# Point mutations in a minibinder against Staphylococcus pseudintermedius ribonuclease J 1

Target, ribonuclease J 1 (possibly a single domain of it): MLRDRRVLSEDGLVVVVLTVDFRNKDLLAGPDILSRGFIYMRESGDLIHEAQAIVRQDVLSLLKGADAVTEKKLKDTVTNAIQPYLYEKTERRPMIVPVIMGV

Starting binder, 93 residues: DERIERIIEKLETFIDILEEVKRALEESDEDSEEVIRAIERAIREFERLKRYYERRLARGEEVSNEEIVRTYKEIARIIERILDAIEEAERSQ

Backbone model:
Amino acid sequence: MLRDRRVLSEDGLVVVVLTVDFRNKDLLAGPDILSRGFIYMRESGDLIHEAQAIVRQDVLSLLKGADAVTEKKLKDTVTNAIQPYLYEKTERRPMIVPVIMGV
Amino acid sequence: DERIERIIEKLETFIDILEEVKRALEESDEDSEEVIRAIERAIREFERLKRYYERRLARGEEVSNEEIVRTYKEIARIIERILDAIEEAERSQ
């Protein structure tokens, strides 16, 4: 009897945690990537490190822009950065949950 | 302190999200009891953090960048425990 690893989402769950100073437009910590039920992610440290780099690059680019940064824009930036990468590498579309710790 | 107020607001948001997830699990699958208990523990941990920052706000205290990072790490650990419970529940059949 086979056990399914899909509990909350068919392709699993990926949580991306950031700590951001919205006033100074600084990334204070992260991205930190946590995943479950997304087996390709758990089996490759290089995959995780590359995903972190992609998210970090896009977040830093957003923060350098002239416009005010909202939590919504930041969440969208994280999702748009990581989802295509994960699909390219795994052919899966896990649920992405951006977690923004703002100050 | 405006920064402490923002931390409190974020913690309230996490609690609200987790309560919605818990409710969805209760409606959809009785086999989710261990995950539901892990979510309940996480909600209690977020409530503890919220009360901690509420007390500091009442005292007029401020937070450093180093403490903000430590809080981020604690939140990540709480989330990780939920994910561990999900993974363990899937293995316990």
């Amino acid at each position: 009897m086979l056990r399914d690893r899909r509990v909350l989402s068919e392709d699993g769950l990926v949580v991306v945690v950031l700590t951001v100073d919205f006033r100074n437009k600084d990334l204070l910590a992260g991205p930190d990537i946590l995943s479950r039920g997304f087996i390709y992610m758990r089996e490759s440290g290089d995959l995780i490190h590359e995903a972190q780099a992609i998210v970090r690059q896009d977040v830093l680019s957003l923060l350098k822009g002239a416009d005010a940064v909202t939590e919504k824009k930041l969440k969208d930036t994280v999702t748009n950065a990581i989802q295509p990468y994960l699909y390219e590498k795994t052919e899966r579309r896990p649920m992405i949950v951006p977690v923004i710790m703002g100050v | 302190d405006e920064r402490i107020e923002r931390i409190i607001e974020k913690l309230e948001t996490f609690i609200d999200i987790l309560e919605e997830v818990k409710r969805a699990l209760e409606e959809s699958d009785e086999d989710s009891e261990e995950v539901i208990r892990a979510i309940e523990r996480a909600i209690r941990e977020f409530e503890r953090l919220k009360r901690y920052y509420e007390r500091r706000l009442a005292r007029g205290e401020e937070v450093s960048n180093e403490e903000i990072v430590r809080t981020y790490k604690e939140i990540a650990r709480i989330i990780e425990r939920i994910l561990d419970a999900i993974e363990e529940a899937e293995r316990s059949q």

The site consists mainly of target strands. It includes nonpolar residues such as V15, V17, L28, L34, V99, M101 and V103, alongside charged D21, D32, R36 and R42. The binder meets it with helices 1 and 3.

All structures and outcomes here come from computer prediction, not from an assay. Each mutant is compared with its parent, the best design so far, and replaces it only if predicted to be better.

## 1. R3D

Binder R3, in helix 1, only grazes target V103. Changing it to aspartate is predicted to be damaging, and the mutant cannot be placed reliably on the target. So faint a contact does not explain the result, though the charge reversal may matter.

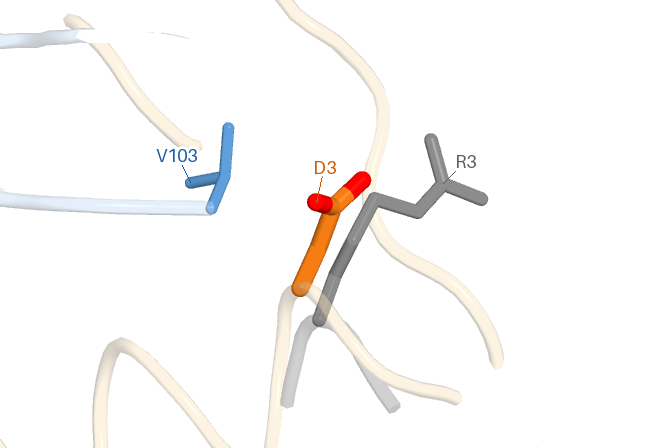
R3D overlaid on the parent's pose near target V103, with the old side chain gray, the new one orange and target residues blue. Only one of the repeated predictions is pictured each time, with dashes for its possible hydrogen bonds; the text counts only contacts that most of the models share.

## 2. I79Y

Binder I79, in helix 3, has no consistent contact with the target. The tyrosine mutant is a poorer predicted binder, with an uncertain pose. The position lies near target V15, L34 and V99, where a larger ring with a polar tip may not fit.

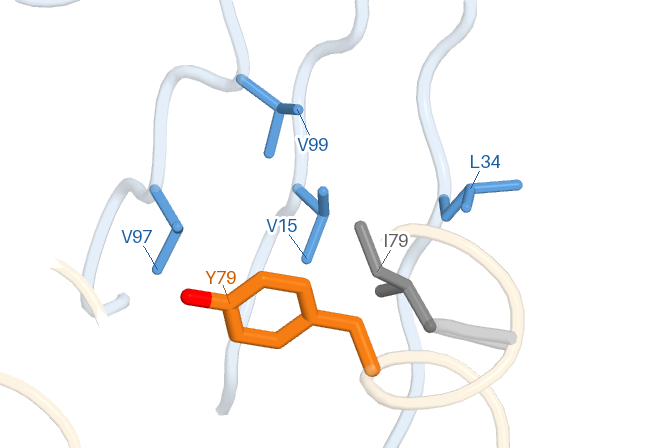
I79Y beside target V15, L34, V97 and V99.

## 3. K10L

In helix 1, binder K10 forms a salt bridge with target E71 and a hydrogen bond to the backbone of target I100. The predicted effect of leucine is negative, and no dependable binding arrangement emerges. Leucine can make neither polar interaction and apparently offers too little in exchange.

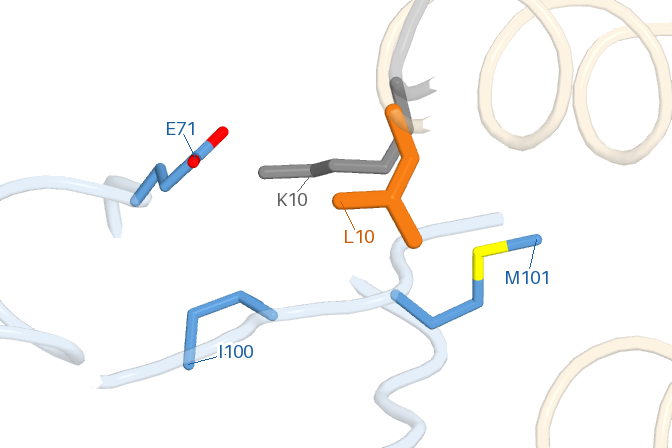
K10L overlaid on the parent's pose, with target E71, I100 and M101.

## 4. Y72K

Binder Y72, in helix 3, rests against target T19. With lysine here, the design is less likely to bind, by the model, and its placement becomes doubtful. A flexible, charged chain is probably a poor substitute for a flat ring against the target's strands.

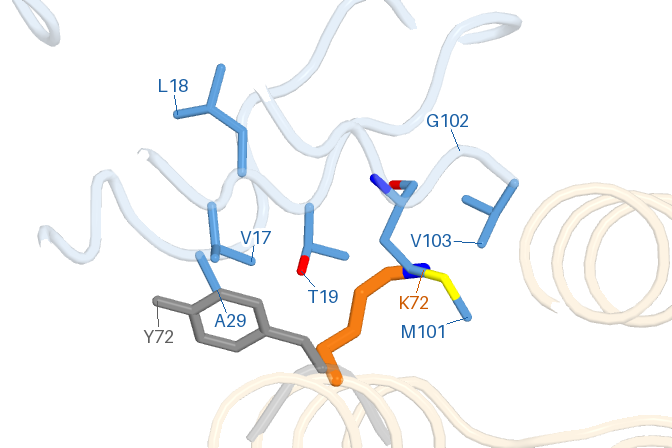
Y72K overlaid on the parent's pose, with target residues including V17, T19 and A29.

## 5. E90W

Near the end of helix 3, binder E90 lies against target R5. Tryptophan is predicted to be tolerated, with little change overall. The pose shifts, and the new ring touches target L8, S9, R36 and G37. These contacts may simply offset what the old arrangement provided.

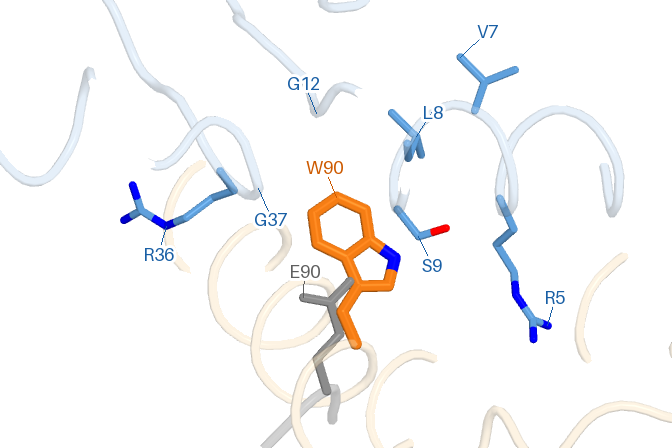
E90W with target residues including R5, L8, S9, R36 and G37.

## 6. L83Y

Binder L83, in helix 3, leans on target R36. Replacing it with tyrosine is predicted to be harmful and leaves the complex poorly defined. The rigid ring may be too bulky for the space beside target V15 and L34.

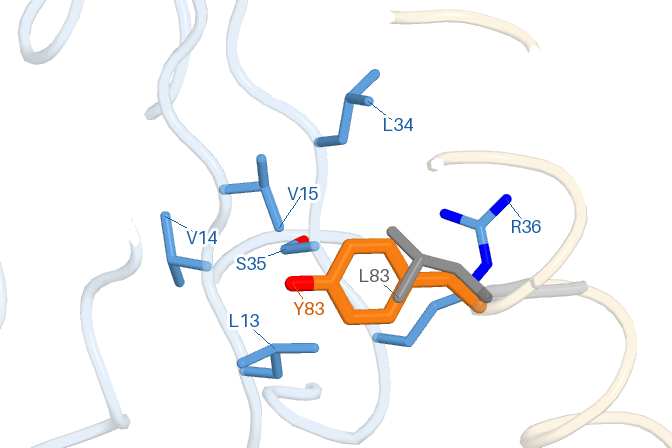
L83Y overlaid on the parent's pose, with target residues including L13, V15, L34 and R36.

## 7. Q93Y

Q93, the binder's last residue, sits in a loop and brushes target R3. A tyrosine here is predicted to be harmless but brings no gain. It makes no lasting contact with the target, as might be expected of a mobile chain end.

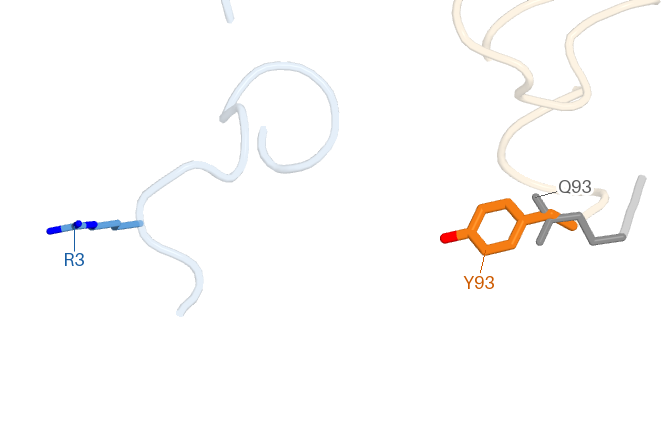
Q93Y near target R3.

## 8. R6L

Binder R6, in helix 1, lies against target V103 and hydrogen-bonds to its backbone. The predicted effect of leucine is neutral. Leucine keeps the contact with V103 without the hydrogen bond, suggesting that nonpolar contact is sufficient here.

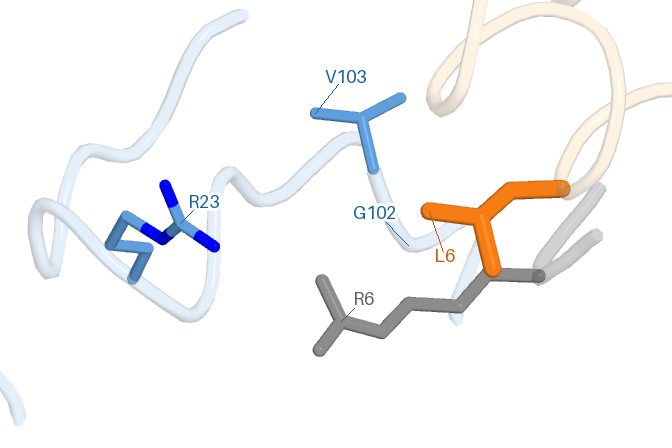
R6L with target R23, G102 and V103.

## 9. I75S

In helix 3, binder I75 sits against target M101. The serine mutant is less likely to bind, by the model, and has no well-defined position on the target. Serine is small and polar, so it probably suits the methionine poorly and may also weaken the binder's own packing.

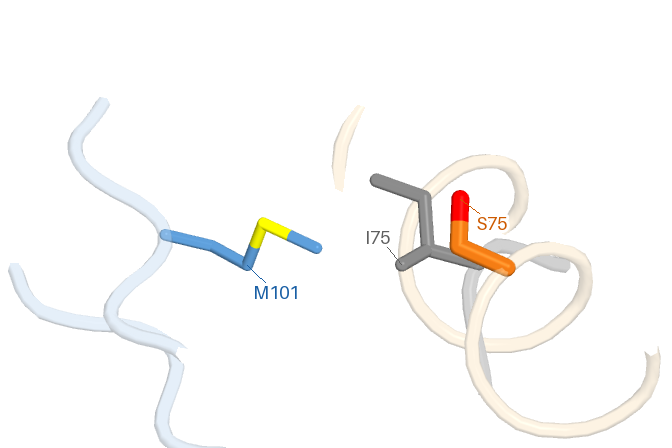
I75S beside target M101.

## 10. D84F

Binder D84, in helix 3, forms a salt bridge with target R36. Phenylalanine is predicted to be damaging, and the pose becomes unreliable. The likely cost is the exchange of a charge partner for a large nonpolar ring beside the arginine.

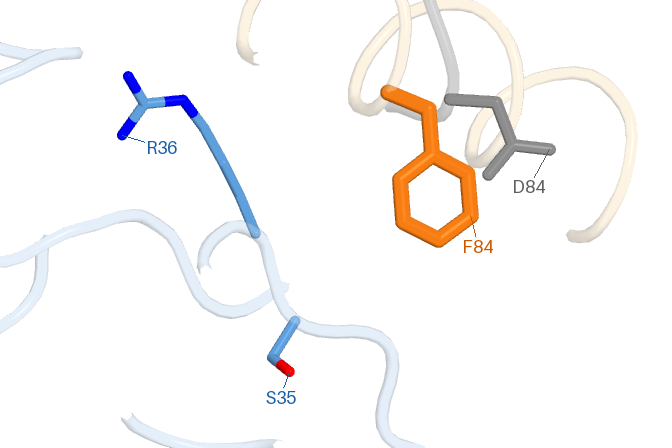
D84F with target S35 and R36.

## 11. I75V

This mutation shortens binder I75, which contacts target M101, by one carbon. It is predicted to be advantageous, and the mutant becomes the parent.

V75 only just reaches M101, so added contact does not account for the gain. Unlike serine, valine remains nonpolar and branched, and its smaller size may let the surrounding surfaces settle together more easily.

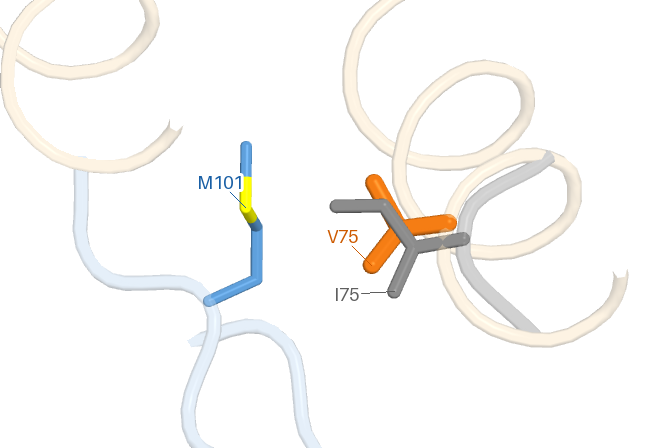
I75V beside target M101.

## 12. K10F

In the new parent, binder K10 pairs with target E71, hydrogen-bonds to the backbone of target I100 and touches target M101. The phenylalanine mutant is a far better predicted binder, and the mutation is carried forward with I75V.

F10 gives up both polar interactions and lies across target V99, I100 and M101. Elsewhere, binder R6 gains contact with target G102, binder T71 meets target M101, and binder Y72 hydrogen-bonds to the backbone of target V17. Contacts are lost between binder V69 and target A29, and between binder Y72 and target T19.

A broad, flat ring probably covers this nonpolar strand well enough to repay the lost bonds. Leucine's result suggests that being hydrophobic is not enough, although leucine was tested before I75V was present.

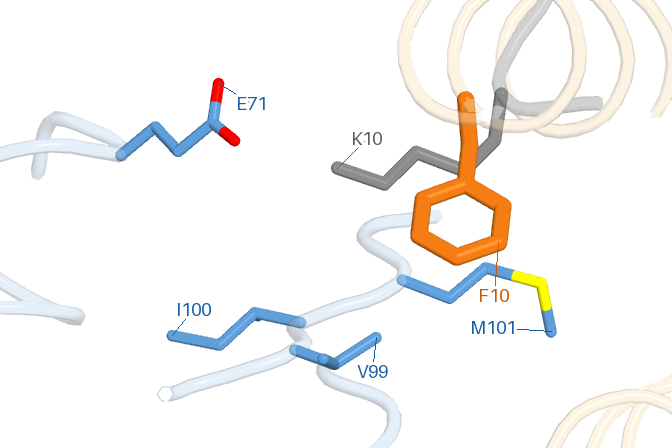
K10F with target E71, V99, I100 and M101.

## 13. V21L

Binder V21, in helix 1, makes no regular contact with the target. Leucine is predicted to be tolerated, leaving the design about level with the parent. It also stays clear of the target, which probably explains the lack of effect. Binder L83 loses its contact with target L13 at no evident cost.

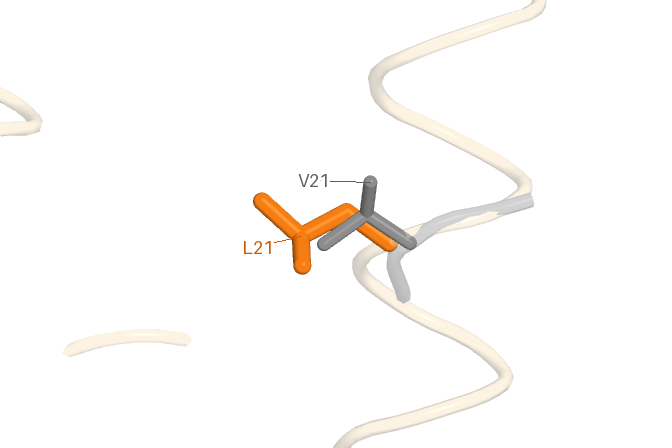
V21L, with no target residue near enough to be drawn.

## 14. L83M

Binder L83 now nestles against target L13, V15 and L34. With methionine, the design is about as likely to bind as the parent, by the model.

M83 keeps these contacts and extends to target S35 and R36. Binder E90 gains hydrogen bonds to the backbone of target L8 and S9, while binder R6 loses contact with target G102. A flexible nonpolar chain seems to fit where tyrosine does not, but its extra reach brings no net benefit.

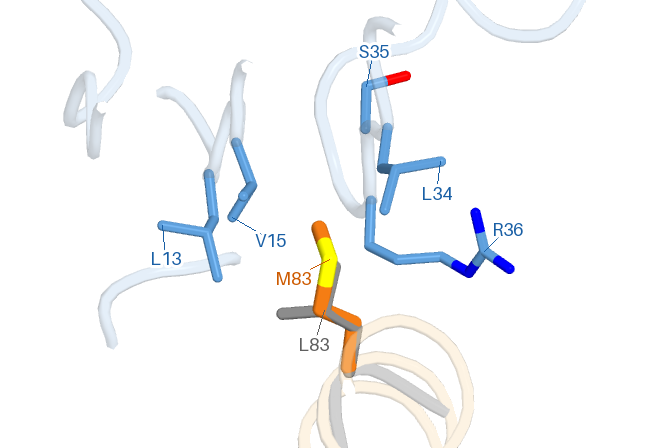
L83M with target L13, V15, L34, S35 and R36.

## 15. E90S

In this parent, binder E90 touches target R6 and L8. Shortening it to serine is predicted to be harmless. S90 has no persistent target contact, and a close approach between binder E30 and target D4, both acidic, disappears. Since neither tryptophan nor serine changes the outcome much, position 90 appears to contribute little.

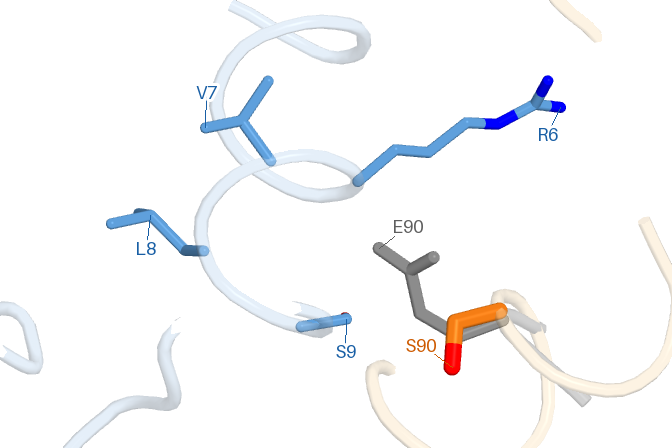
E90S with target R6, V7, L8 and S9.

## 16. L83D

Aspartate replaces binder L83, which contacts target L13, V15 and L34. The predicted effect is strongly negative, and the binder no longer has a trustworthy pose. A short, charged side chain probably loses the hydrophobic contact and pays a penalty for shedding water against this nonpolar patch.

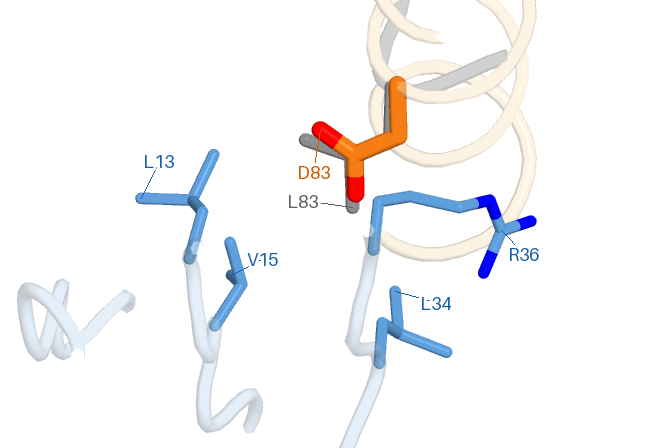
L83D overlaid on the parent's pose, with target L13, V15, L34 and R36.

## 17. Y72H

Binder Y72 now touches target V17, L18, A29, G30 and D32. It hydrogen-bonds to the backbone of V17 and D32, and to the D32 side chain. Histidine is predicted to be helpful, and it joins K10F and I75V in the parent.

H72 contacts target V17, L18, T19 and A29, and hydrogen-bonds to T19 and D32. The acidic pairing of binder E30 with target D4 is lost, as is the contact of binder L83 with target L13. Histidine keeps the flat ring that lysine lacks, and its compact shape and ring nitrogens may suit the polar T19 and D32 better than tyrosine does.

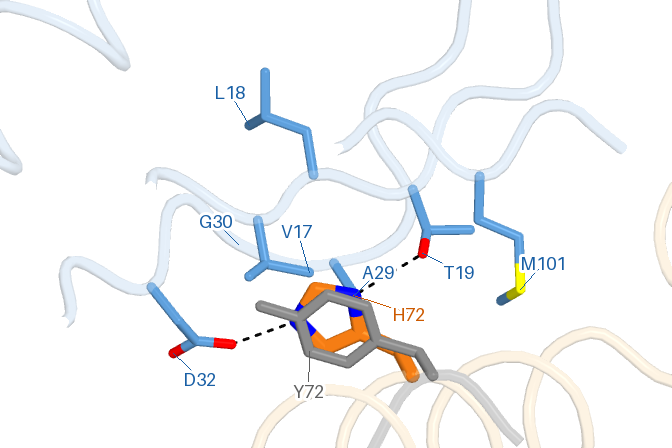
Y72H with target residues including V17, L18, T19, A29 and D32.

## 18. L83D

Aspartate is introduced at binder position 83 in the parent carrying H72, where L83 rests on target V15 and L34. The mutation is predicted to be severely damaging.

The pose shifts, and D83 makes only glancing contact with target S35 and R36. Binder R6 gains a hydrogen bond to the backbone of target G102, while binder F10 and F14 reach target V17 and V15, respectively. However, binder R3 loses its salt bridge with target D21, binder I7 leaves target V103, and binder I68 leaves target L28. The nonpolar patch apparently rejects the charge, with consequences across the interface.

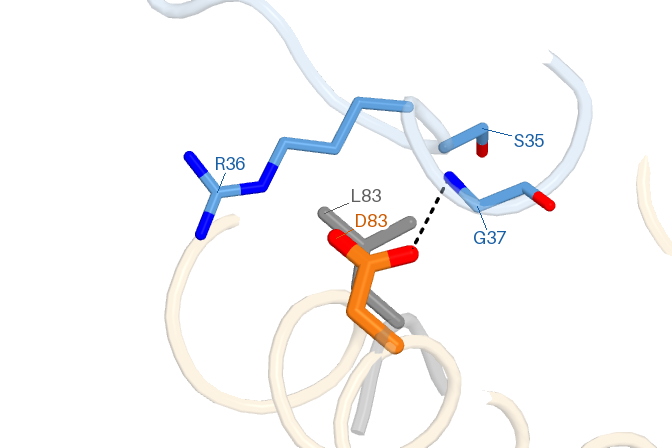
L83D with the parent overlaid on the new pose, showing target S35, R36 and G37.

## The final design

The best design carries K10F, Y72H and I75V: DERIERIIEFLETFIDILEEVKRALEESDEDSEEVIRAIERAIREFERLKRYYERRLARGEEVSNEEIVRTHKEVARIIERILDAIEEAERSQ

It is a far better predicted binder than the starting design, and its interface is modelled with confidence.

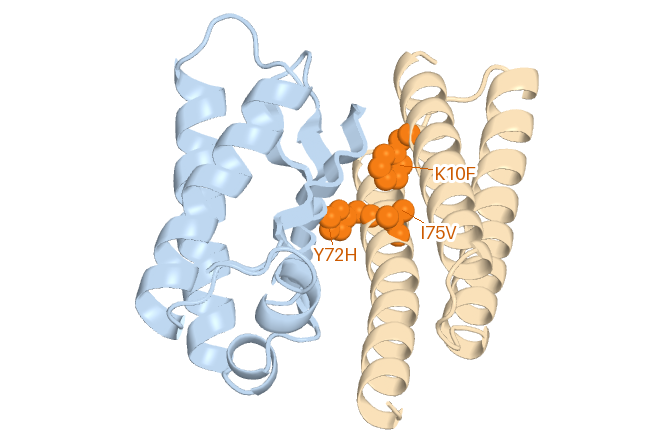
The final complex, with the target pale blue, the binder pale orange and the side chains that differ from the start as orange spheres.

## What the predictions favor for this target

The predictions favor nonpolar cover for the target's strands. Binder position 10 does best with an aromatic ring, phenylalanine, over target V99, I100 and M101. Position 83 needs a nonpolar side chain such as leucine or methionine against target V15 and L34, and position 75 prefers valine near target M101. Binder F14, I68 and I79 also cover nonpolar target residues in the final model.

Polar groups are favored where they have partners. Histidine at binder position 72 combines ring contact with hydrogen bonds to target T19 and D32. Binder R3 pairs with target D21 in the final model, which may explain the cost of aspartate there. Binder D84 also seems worth keeping, though its salt bridge with target R36 is not among the final contacts. Binder positions 6, 21, 90 and 93 accept the changes tested without benefit.

The predictions argue against tyrosine at binder positions 79 and 83, leucine at 10, lysine at 72, serine at 75 and phenylalanine at 84. Above all, they argue against a negative charge at 83.